How does a small helical protein cover a surface where exposed aromatic rings lie right beside charged groups? The rings call for nonpolar company, while the charges are costly to bury without a partner. That is the problem posed by this site on a DUF3885 domain-containing protein from Bacteroidota.

The target sequence: MSKMLRHELQSYFDKVYPYSKINTEYTLGGQVHIRFELGEGKSNGTIERVEQSTERALTIFNDTFNDPFNEIFVLIYDDPAENFFSNASSEYLYKQFPAEAFEKFYNQFEIVNTRFFETDENGNEVVKKDNVKIIIGQLPVKNINAKNILNGIANLEMGFCPGVDQMIFFFDPLTDRAFQMYDDRGCFVWSNKADNIRDIYVKRNDWIVECHRPEIDGYFR

The starting design, a 90-residue minibinder: MKIEELKKELNKFVQYLLKRLVEEMKEDDLDEEELDILILERMSSFWDEIESYESLLSLEEFMRFWAFYHRIRRKFRREIKKVFKELKKK

In silico complex, binder last:
Amino acid sequence: MSKMLRHELQSYFDKVYPYSKINTEYTLGGQVHIRFELGEGKSNGTIERVEQSTERALTIFNDTFNDPFNEIFVLIYDDPAENFFSNASSEYLYKQFPAEAFEKFYNQFEIVNTRFFETDENGNEVVKKDNVKIIIGQLPVKNINAKNILNGIANLEMGFCPGVDQMIFFFDPLTDRAFQMYDDRGCFVWSNKADNIRDIYVKRNDWIVECHRPEIDGYFR
Amino acid sequence: MKIEELKKELNKFVQYLLKRLVEEMKEDDLDEEELDILILERMSSFWDEIESYESLLSLEEFMRFWAFYHRIRRKFRREIKKVFKELKKK
């Protein structure tokens, strides 16, 4: 079952996001991206920042996945080891899905070995490998407690409980829209075509990150 | 600047912070709460480094770099907690 969803998701990527590879989360992306500012104007470590970040993220999530009956892919990258943040919960993310979906997701995972470069004390490059647990699901948008997931992401580095320390990506194969909140600072929305997300670009224009606005505007001219 | 060069600089910075935190843990008999505070303080320095990278990257480069940053952040905290447990064993 998880091998079937992995094949389905990678086949979808091959058609729509041809440079994206499931095993290497840093290759995930599209041809048109919007980056949104979430915590703007609110101080680090405050409830006000987490509340605004959650509210903005949820607003954009709902803009992105605006049909509650569409079945979207959920792609989770998790650490197979114990949780490393005192305010994070290894289980909280999975509780935001229906109980049957959680049991299916959690029991059907893959551990992949990924490569990256580190520098030792002497300045020499050392190739390191790290294990990453990959969990893939597909379910209707309405069955996902997005608010709690996004709040957990916002909580993590702000020191509030519960924190979500997993990376999670959402893909709607019917609309070719993707969403990822990376922390309290921001989120991305992307697609293979500007027209697929032009409505979000227009509606949420005031939240676009200013340092990338020229590039983002360029997609929609 | 190439994204691969920035990844290397981030790794160097993370290794430097790890070394500094290990020295501080050896000098001070920290409990877990004190360690969490110290980690938070050092993450502020980490953020200053990251902000300098933001303006050097295109949007697509930033997306890929930020995924890498989150991977490195997790490894950094894992190593710190491992060293802390080892030091408490004496």
């Amino acid at each position: 079952m998880s091998k079937m969803l992995r094949h389905e998701l990678q086949s979808y990527f091959d058609k729509v996001y041809p440079y994206s590879k499931i095993n290497t989360e840093y290759t995930l992306g599209g041809q048109v991206h919007i980056r949104f500012e979430l915590g703007e104007g609110k101080s680090n470590g405050t409830i006000e920042r987490v509340e605004q970040s959650t509210e903005r993220a949820l607003t954009i999530f709902n803009d992105t996945f605006n049909d509650p009956f569409n079945e979207i892919f959920v792609l989770i990258y998790d650490d197979p080891a114990e949780n490393f943040f005192s305010n994070a919960s290894s289980e909280y993310l999975y509780k935001q899905f229906p109980a049957e979906a959680f049991e299916k997701f959690y029991n059907q995972f893959e551990i992949v070995n990924t490569r990256f470069f580190e520098t030792d004390e002497n300045g020499n490059e050392v190739v390191k490998k790290d294990n990453v647990k990959i969990i893939i699901g597909q379910l209707p948008v309405k069955n996902i407690n997005a608010k709690n997931i996004l709040n957990g992401i916002a909580n993590l580095e702000m020191g509030f409980c519960p924190g979500v320390d997993q990376m999670i990506f959402f893909f709607d194969p019917l609309t070719d829209r993707a969403f990822q909140m990376y922390d309290d600072r921001g989120c991305f929305v992307w697609s293979n075509k500007a027209d697929n997300i032009r409505d979000i670009y227009v509606k949420r224009n005031d939240w676009i990150v200013e340092c990338h606005r020229p590039e983002i505007d360029g997609y929609f001219r | 600047m190439k994204i691969e060069e920035l990844k290397k600089e981030l790794n160097k910075f993370v290794q430097y912070l790890l070394k500094r935190l290990v020295e501080e843990m050896k000098e001070d008999d920290l409990d877990e709460e004190e360690l969490d505070i110290l980690i938070l303080e050092r993450m502020s320095s980490f953020w200053d480094e990251i902000e300098s990278y933001e303006s050097l990257l295109s949007l697509e480069e930033f997306m890929r770099f930020w995924a890498f940053y989150h991977r490195i952040r997790r490894k950094f905290r894992r190593e710190i907690k491992k060293v802390f447990k080892e030091l408490k064993k004496k």

Every structure and binding outcome here is a computer prediction, with nothing measured.

The binder meets the target through its second and third helices and the loop between them. All substitutions are in the binder, and each variant is built from, and compared with, the best design so far: the incumbent.

We begin in helix 2 with Ser55→Glu, which leaves predicted binding about the same. Serine has no steady partner, and glutamate only grazes the target's Cys211. The added charge finds nothing to pair with, and the starting design remains the incumbent.

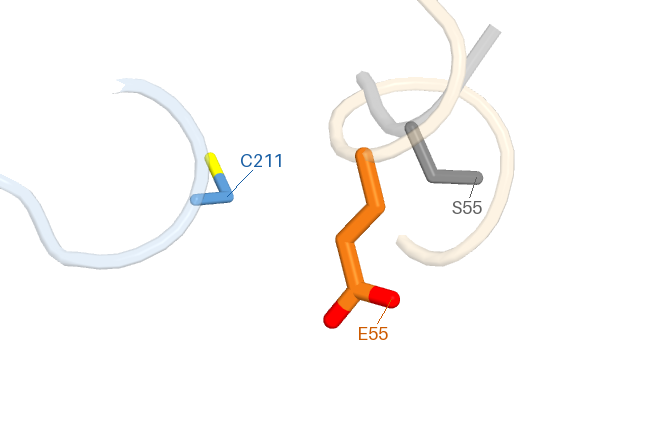
Ser55→Glu beside target Cys211, with the old side chain in gray, the new one in orange and the target in blue. The close-ups each come from a single predicted structure, whose polar contacts are dashed; the discussion ignores those that don't recur across predictions.

Ser44→Phe, also in helix 2, comes out level in the prediction. Where serine made no lasting contact, the ring rests against target Asn44 and Met158. Extra contact evidently need not bring a benefit, and we keep serine.

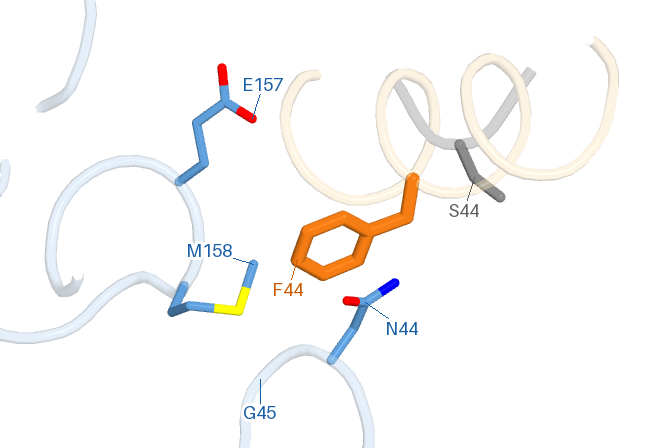
Ser44→Phe with target Asn44, Gly45, Glu157 and Met158.

With Phe62→Val in helix 3, predicted binding is stronger. Phenylalanine sat among target Arg35, Tyr182, Phe188 and His212, and valine keeps all of these but Tyr182. Nearby, binder Trp66 gains contact with target Arg185. A compact nonpolar group may let the helix settle more comfortably than a ring does. This variant becomes the incumbent.

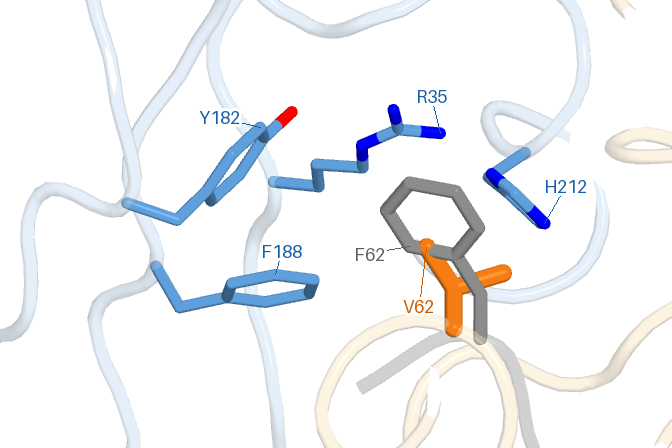
Phe62→Val among target Arg35, Tyr182, Phe188 and His212.

One turn along, Trp66→Ile comes out ahead in the prediction. Tryptophan lay against target Tyr182 and Arg185; isoleucine keeps Tyr182 and reaches Phe188, while binder Val62 lets go of target Arg35 and Phe188. The branched side chain plausibly fits this aromatic patch better. We carry Ile66 forward with Val62.

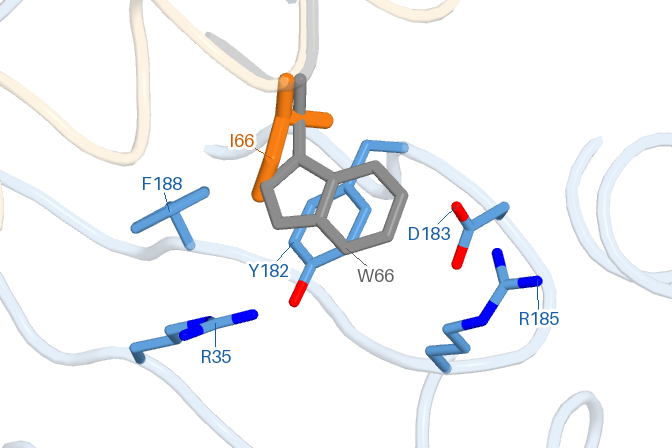
Trp66→Ile with target Tyr182, Arg185, Phe188 and their neighbors.

Back in helix 2, Leu40→His gives weaker predicted binding. Leucine covered target Phe85 and Glu157, whereas histidine merely brushes Glu157. Binder Asp36 and Arg77 also lose hydrogen bonds to the backbone of the target loop bearing Phe85. A polar ring seems a poor replacement for leucine's nonpolar surface, so leucine stays.

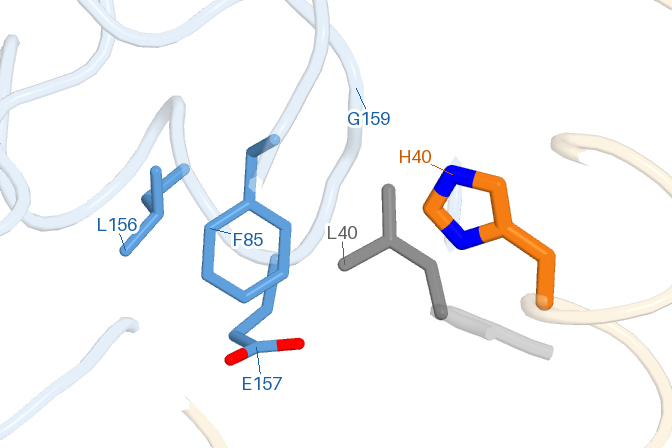
Leu40→His near target Phe85, Leu156, Glu157 and Gly159.

Arg71→Asn, in helix 3, falls behind in the prediction. Arginine lay along target Tyr26 and formed a salt bridge with Asp130. Asparagine, shorter and neutral, hardly reaches the tyrosine and cannot supply the bridge, which probably explains the setback. The incumbent stands.

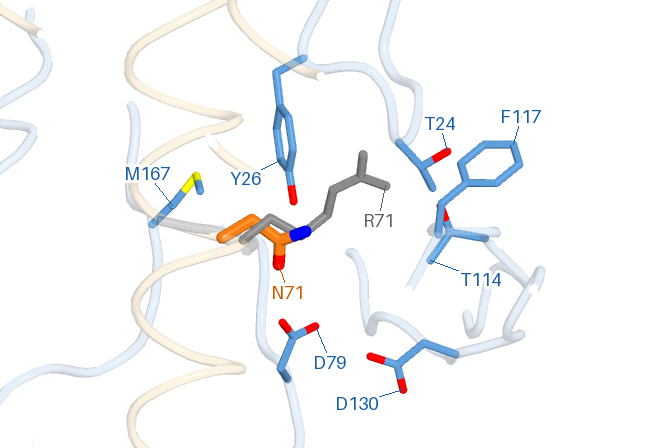
Arg71→Asn with surrounding target residues, including Tyr26 and Asp130.

In the connecting loop, Leu57→Glu makes predicted binding far weaker. Either residue hydrogen-bonds to target His212 through its backbone, so the direct contact does not explain the result. The binder does shift, however, and its Asp36 loses hold of target Phe85 and Ser86. Perhaps leucine supports the loop shape that positions the helices. We retain it.

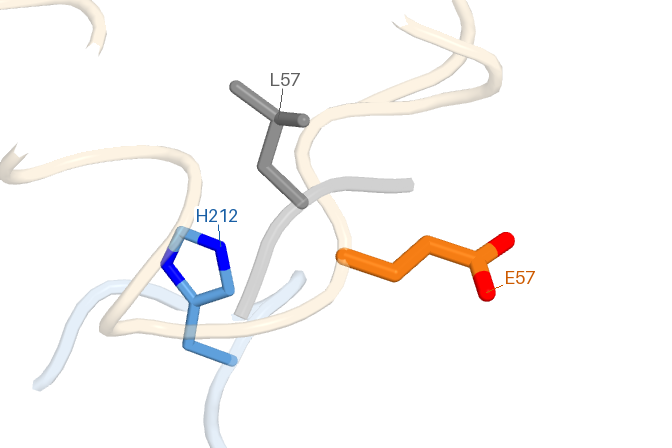
Leu57→Glu beside target His212.

Lys75→Glu reverses a charge in helix 3, and predicted binding is essentially unchanged. Lysine's salt bridge to target Asp130 disappears, but glutamate stays against Phe116 and adds Phe117. Elsewhere, binder Glu54 gains a bridge to target Arg185. Either the lysine's bridge matters little or the changes offset each other. The substitution is not carried forward.

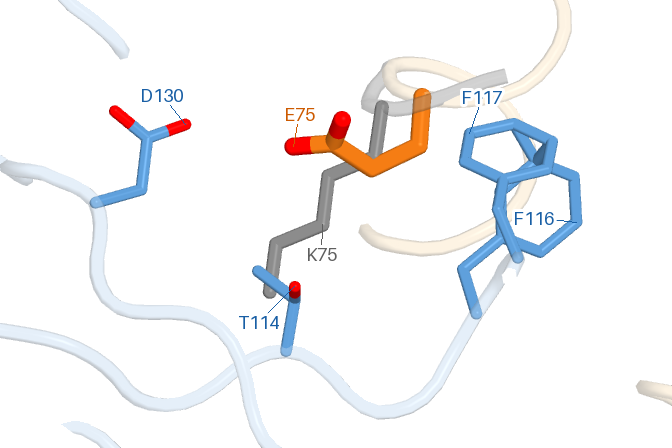
Lys75→Glu with target Thr114, Phe116, Phe117 and Asp130.

For Arg71→Gly, predicted binding is weaker. The contact with target Tyr26 and the bridge to Asp130 give way to a faint touch on Phe116, and the binder moves on the target. Glycine may also loosen the helix, but since asparagine lost ground too, the simpler reading is that arginine's reach and charge matter. Arg71 stays.

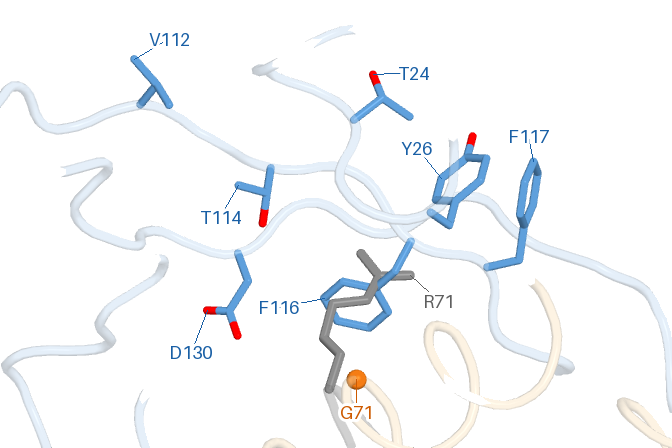
Arg71→Gly amid target residues including Tyr26, Phe116 and Asp130.

Leu57→Gln, in the loop, comes out far behind in the prediction. The backbone hydrogen bond to target His212 is lost, glutamine only skims Glu215, and the binder again changes position. Because glutamine is neutral, negative charge cannot account for both results here. The common factor is the loss of a hydrophobic side chain, which suggests a structural role for the leucine we keep.

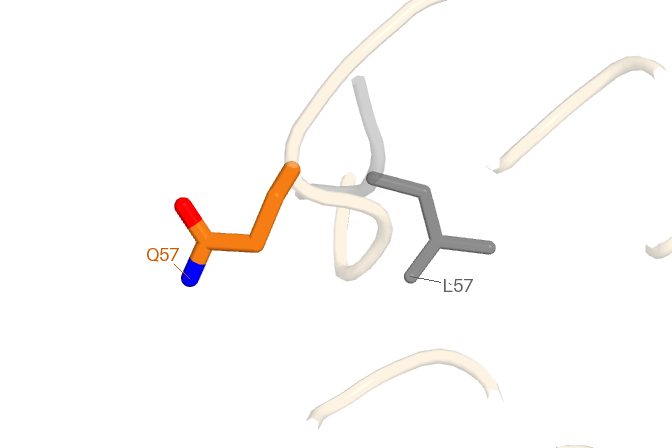
Leu57→Gln, with no target residue near enough to be drawn.

With Ile72→Phe in helix 3, predicted binding is much weaker. Isoleucine rested on target Phe116, and the ring touches both Phe116 and Phe117. Farther away, binder Asp36 and Ile39 lose target Phe85, and binder Arg77 loses its hydrogen bond to the backbone of target Glu82. The added bulk may disturb how the helices sit, though the contacts do not clearly explain so large a drop. The incumbent holds.

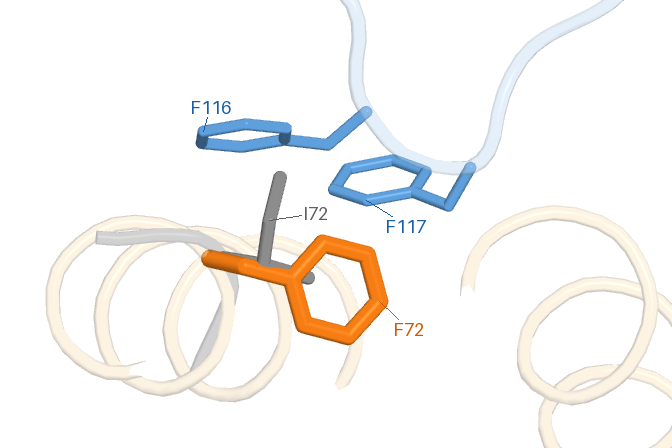
Ile72→Phe against target Phe116 and Phe117.

Ile66→Ala trails the incumbent in the prediction. Alanine still meets target Tyr182 but falls short of Phe188. Taken with the tryptophan result, this suggests a preferred size: enough side chain to span the two aromatic rings, without the bulk of an indole. Isoleucine remains.

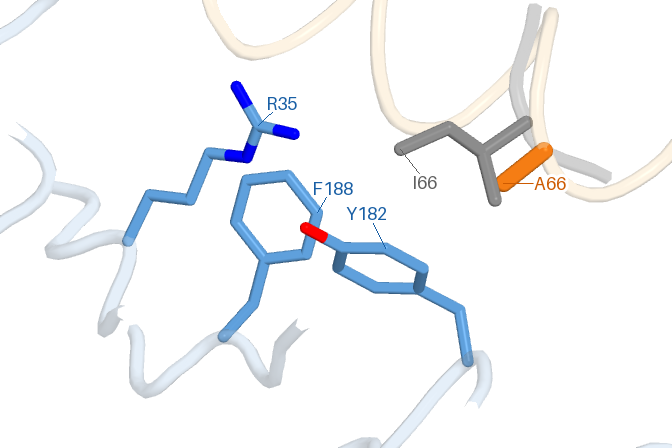
Ile66→Ala with target Arg35, Tyr182 and Phe188.

In helix 2, Asp36→Phe weakens predicted binding. Aspartate touched target Phe85 and hydrogen-bonded to the side chain and backbone of Ser86. Phenylalanine keeps the Phe85 contact but cannot make those bonds, and the binder shifts. Directional polar bonds seem more useful here than a meeting of rings, so we keep aspartate.

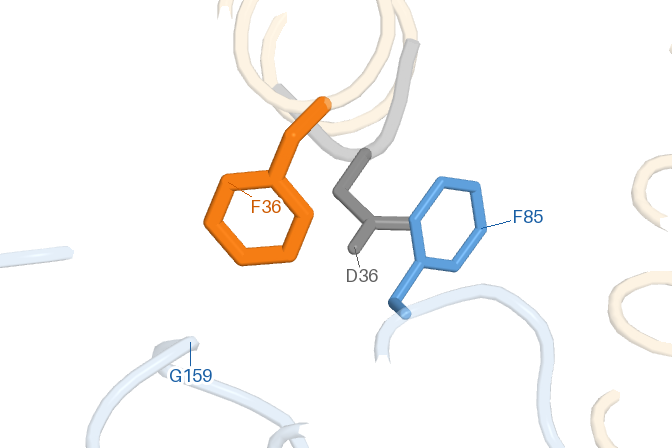
Asp36→Phe near target Phe85 and Gly159, with the old binder overlaid on the new pose.

Arg74→Lys conserves a charge in helix 3 and comes out behind in the prediction. Arginine touched target Asp79 and held Asp165 by a salt bridge and a hydrogen bond to its backbone. Lysine preserves the backbone bond and meets target Phe84, but loses the bridge and the Asp79 contact. Arginine's broad guanidinium group probably serves this acidic patch better, and it stays.

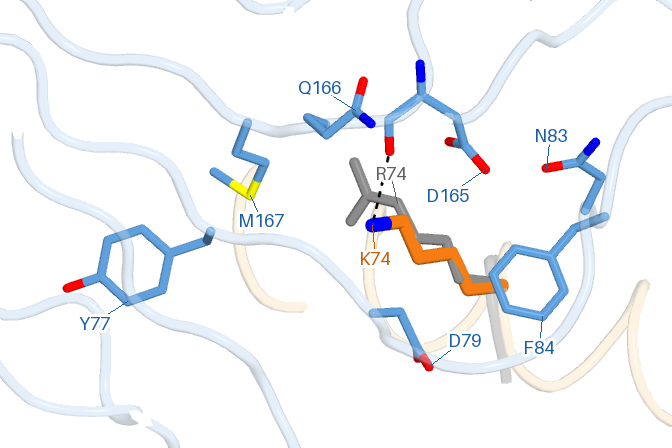
Arg74→Lys among target residues including Asp79, Phe84 and Asp165.

Trp47→Arg, in helix 2, makes predicted binding stronger. Tryptophan leaned on target Arg185; arginine keeps that contact and adds salt bridges to target Glu157 and Asp184. These apparently outweigh the nearby positive charges of target Arg49 and Arg185. Binder Asp48 also gains a hydrogen bond to target Asn44, and binder Glu54 a bridge to target Arg185. Arg47 joins the incumbent.

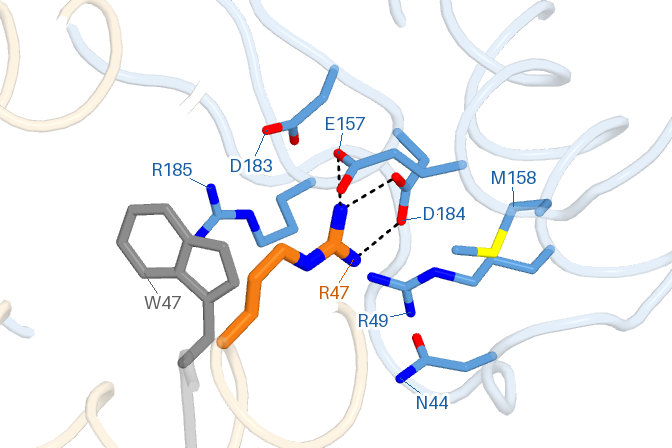
Trp47→Arg with target residues including Arg49, Glu157, Asp184 and Arg185.

Val62→Tyr, in helix 3, lands behind this new incumbent in the prediction. Tyrosine keeps valine's partners, reaches target Tyr182 and hydrogen-bonds to target Arg35, but the bonds just gained by binder Asp48 and Glu54 are lost. Both aromatic residues tried here fare worse than valine, suggesting that bulk costs more than the added contacts return. Valine stays.

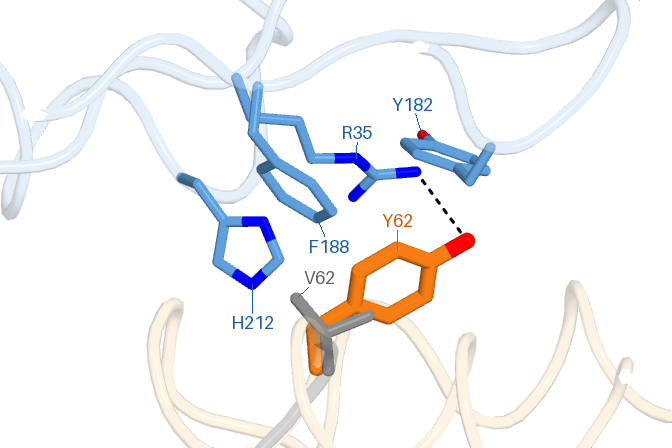
Val62→Tyr among target Arg35, Tyr182, Phe188 and His212.

The best design overall is therefore Trp47→Arg/Phe62→Val/Trp66→Ile. Its predicted binding is far stronger than that of the starting design, and its interface is modelled with confidence.

Its sequence: MKIEELKKELNKFVQYLLKRLVEEMKEDDLDEEELDILILERMSSFRDEIESYESLLSLEEVMRFIAFYHRIRRKFRREIKKVFKELKKK

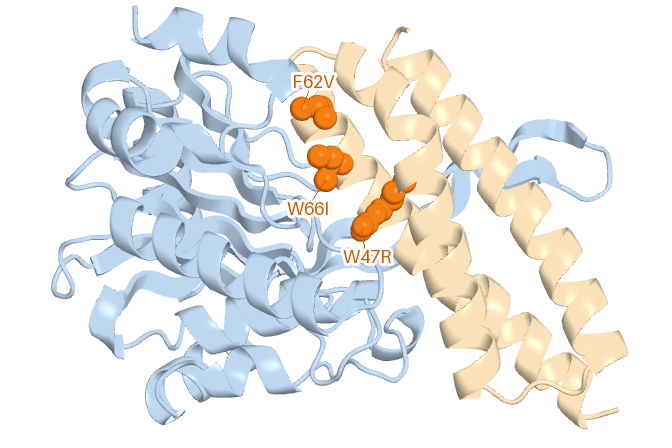
The whole final complex, with the target in pale blue, the binder in pale orange and the side chains of Trp47→Arg/Phe62→Val/Trp66→Ile as orange spheres.

So what does this target want from a binder? Against the target's Tyr182, Phe188 and His212, the predictions favor moderately sized, branched nonpolar side chains: valine at binder position 62 and isoleucine at 66. Binder Leu59 and Met63 extend that patch, though neither was varied. Around it, they favor arginine at binder position 47 for target Glu157 and Asp184, at 74 for target Asp79 and Asp165, and at 71 alongside target Tyr26. At the target's Phe85 and Ser86, they prefer the binder's nonpolar Leu40 and hydrogen-bonding Asp36.

Above all, the predictions argue against replacing the binder's loop residue Leu57 with a polar side chain, or enlarging its Ile72 to phenylalanine. They also disfavor rings at binder positions 62 and 66, and trimming 66 to alanine. Across this site, they reward a suitable size and well-placed charge more reliably than simply touching more of the target.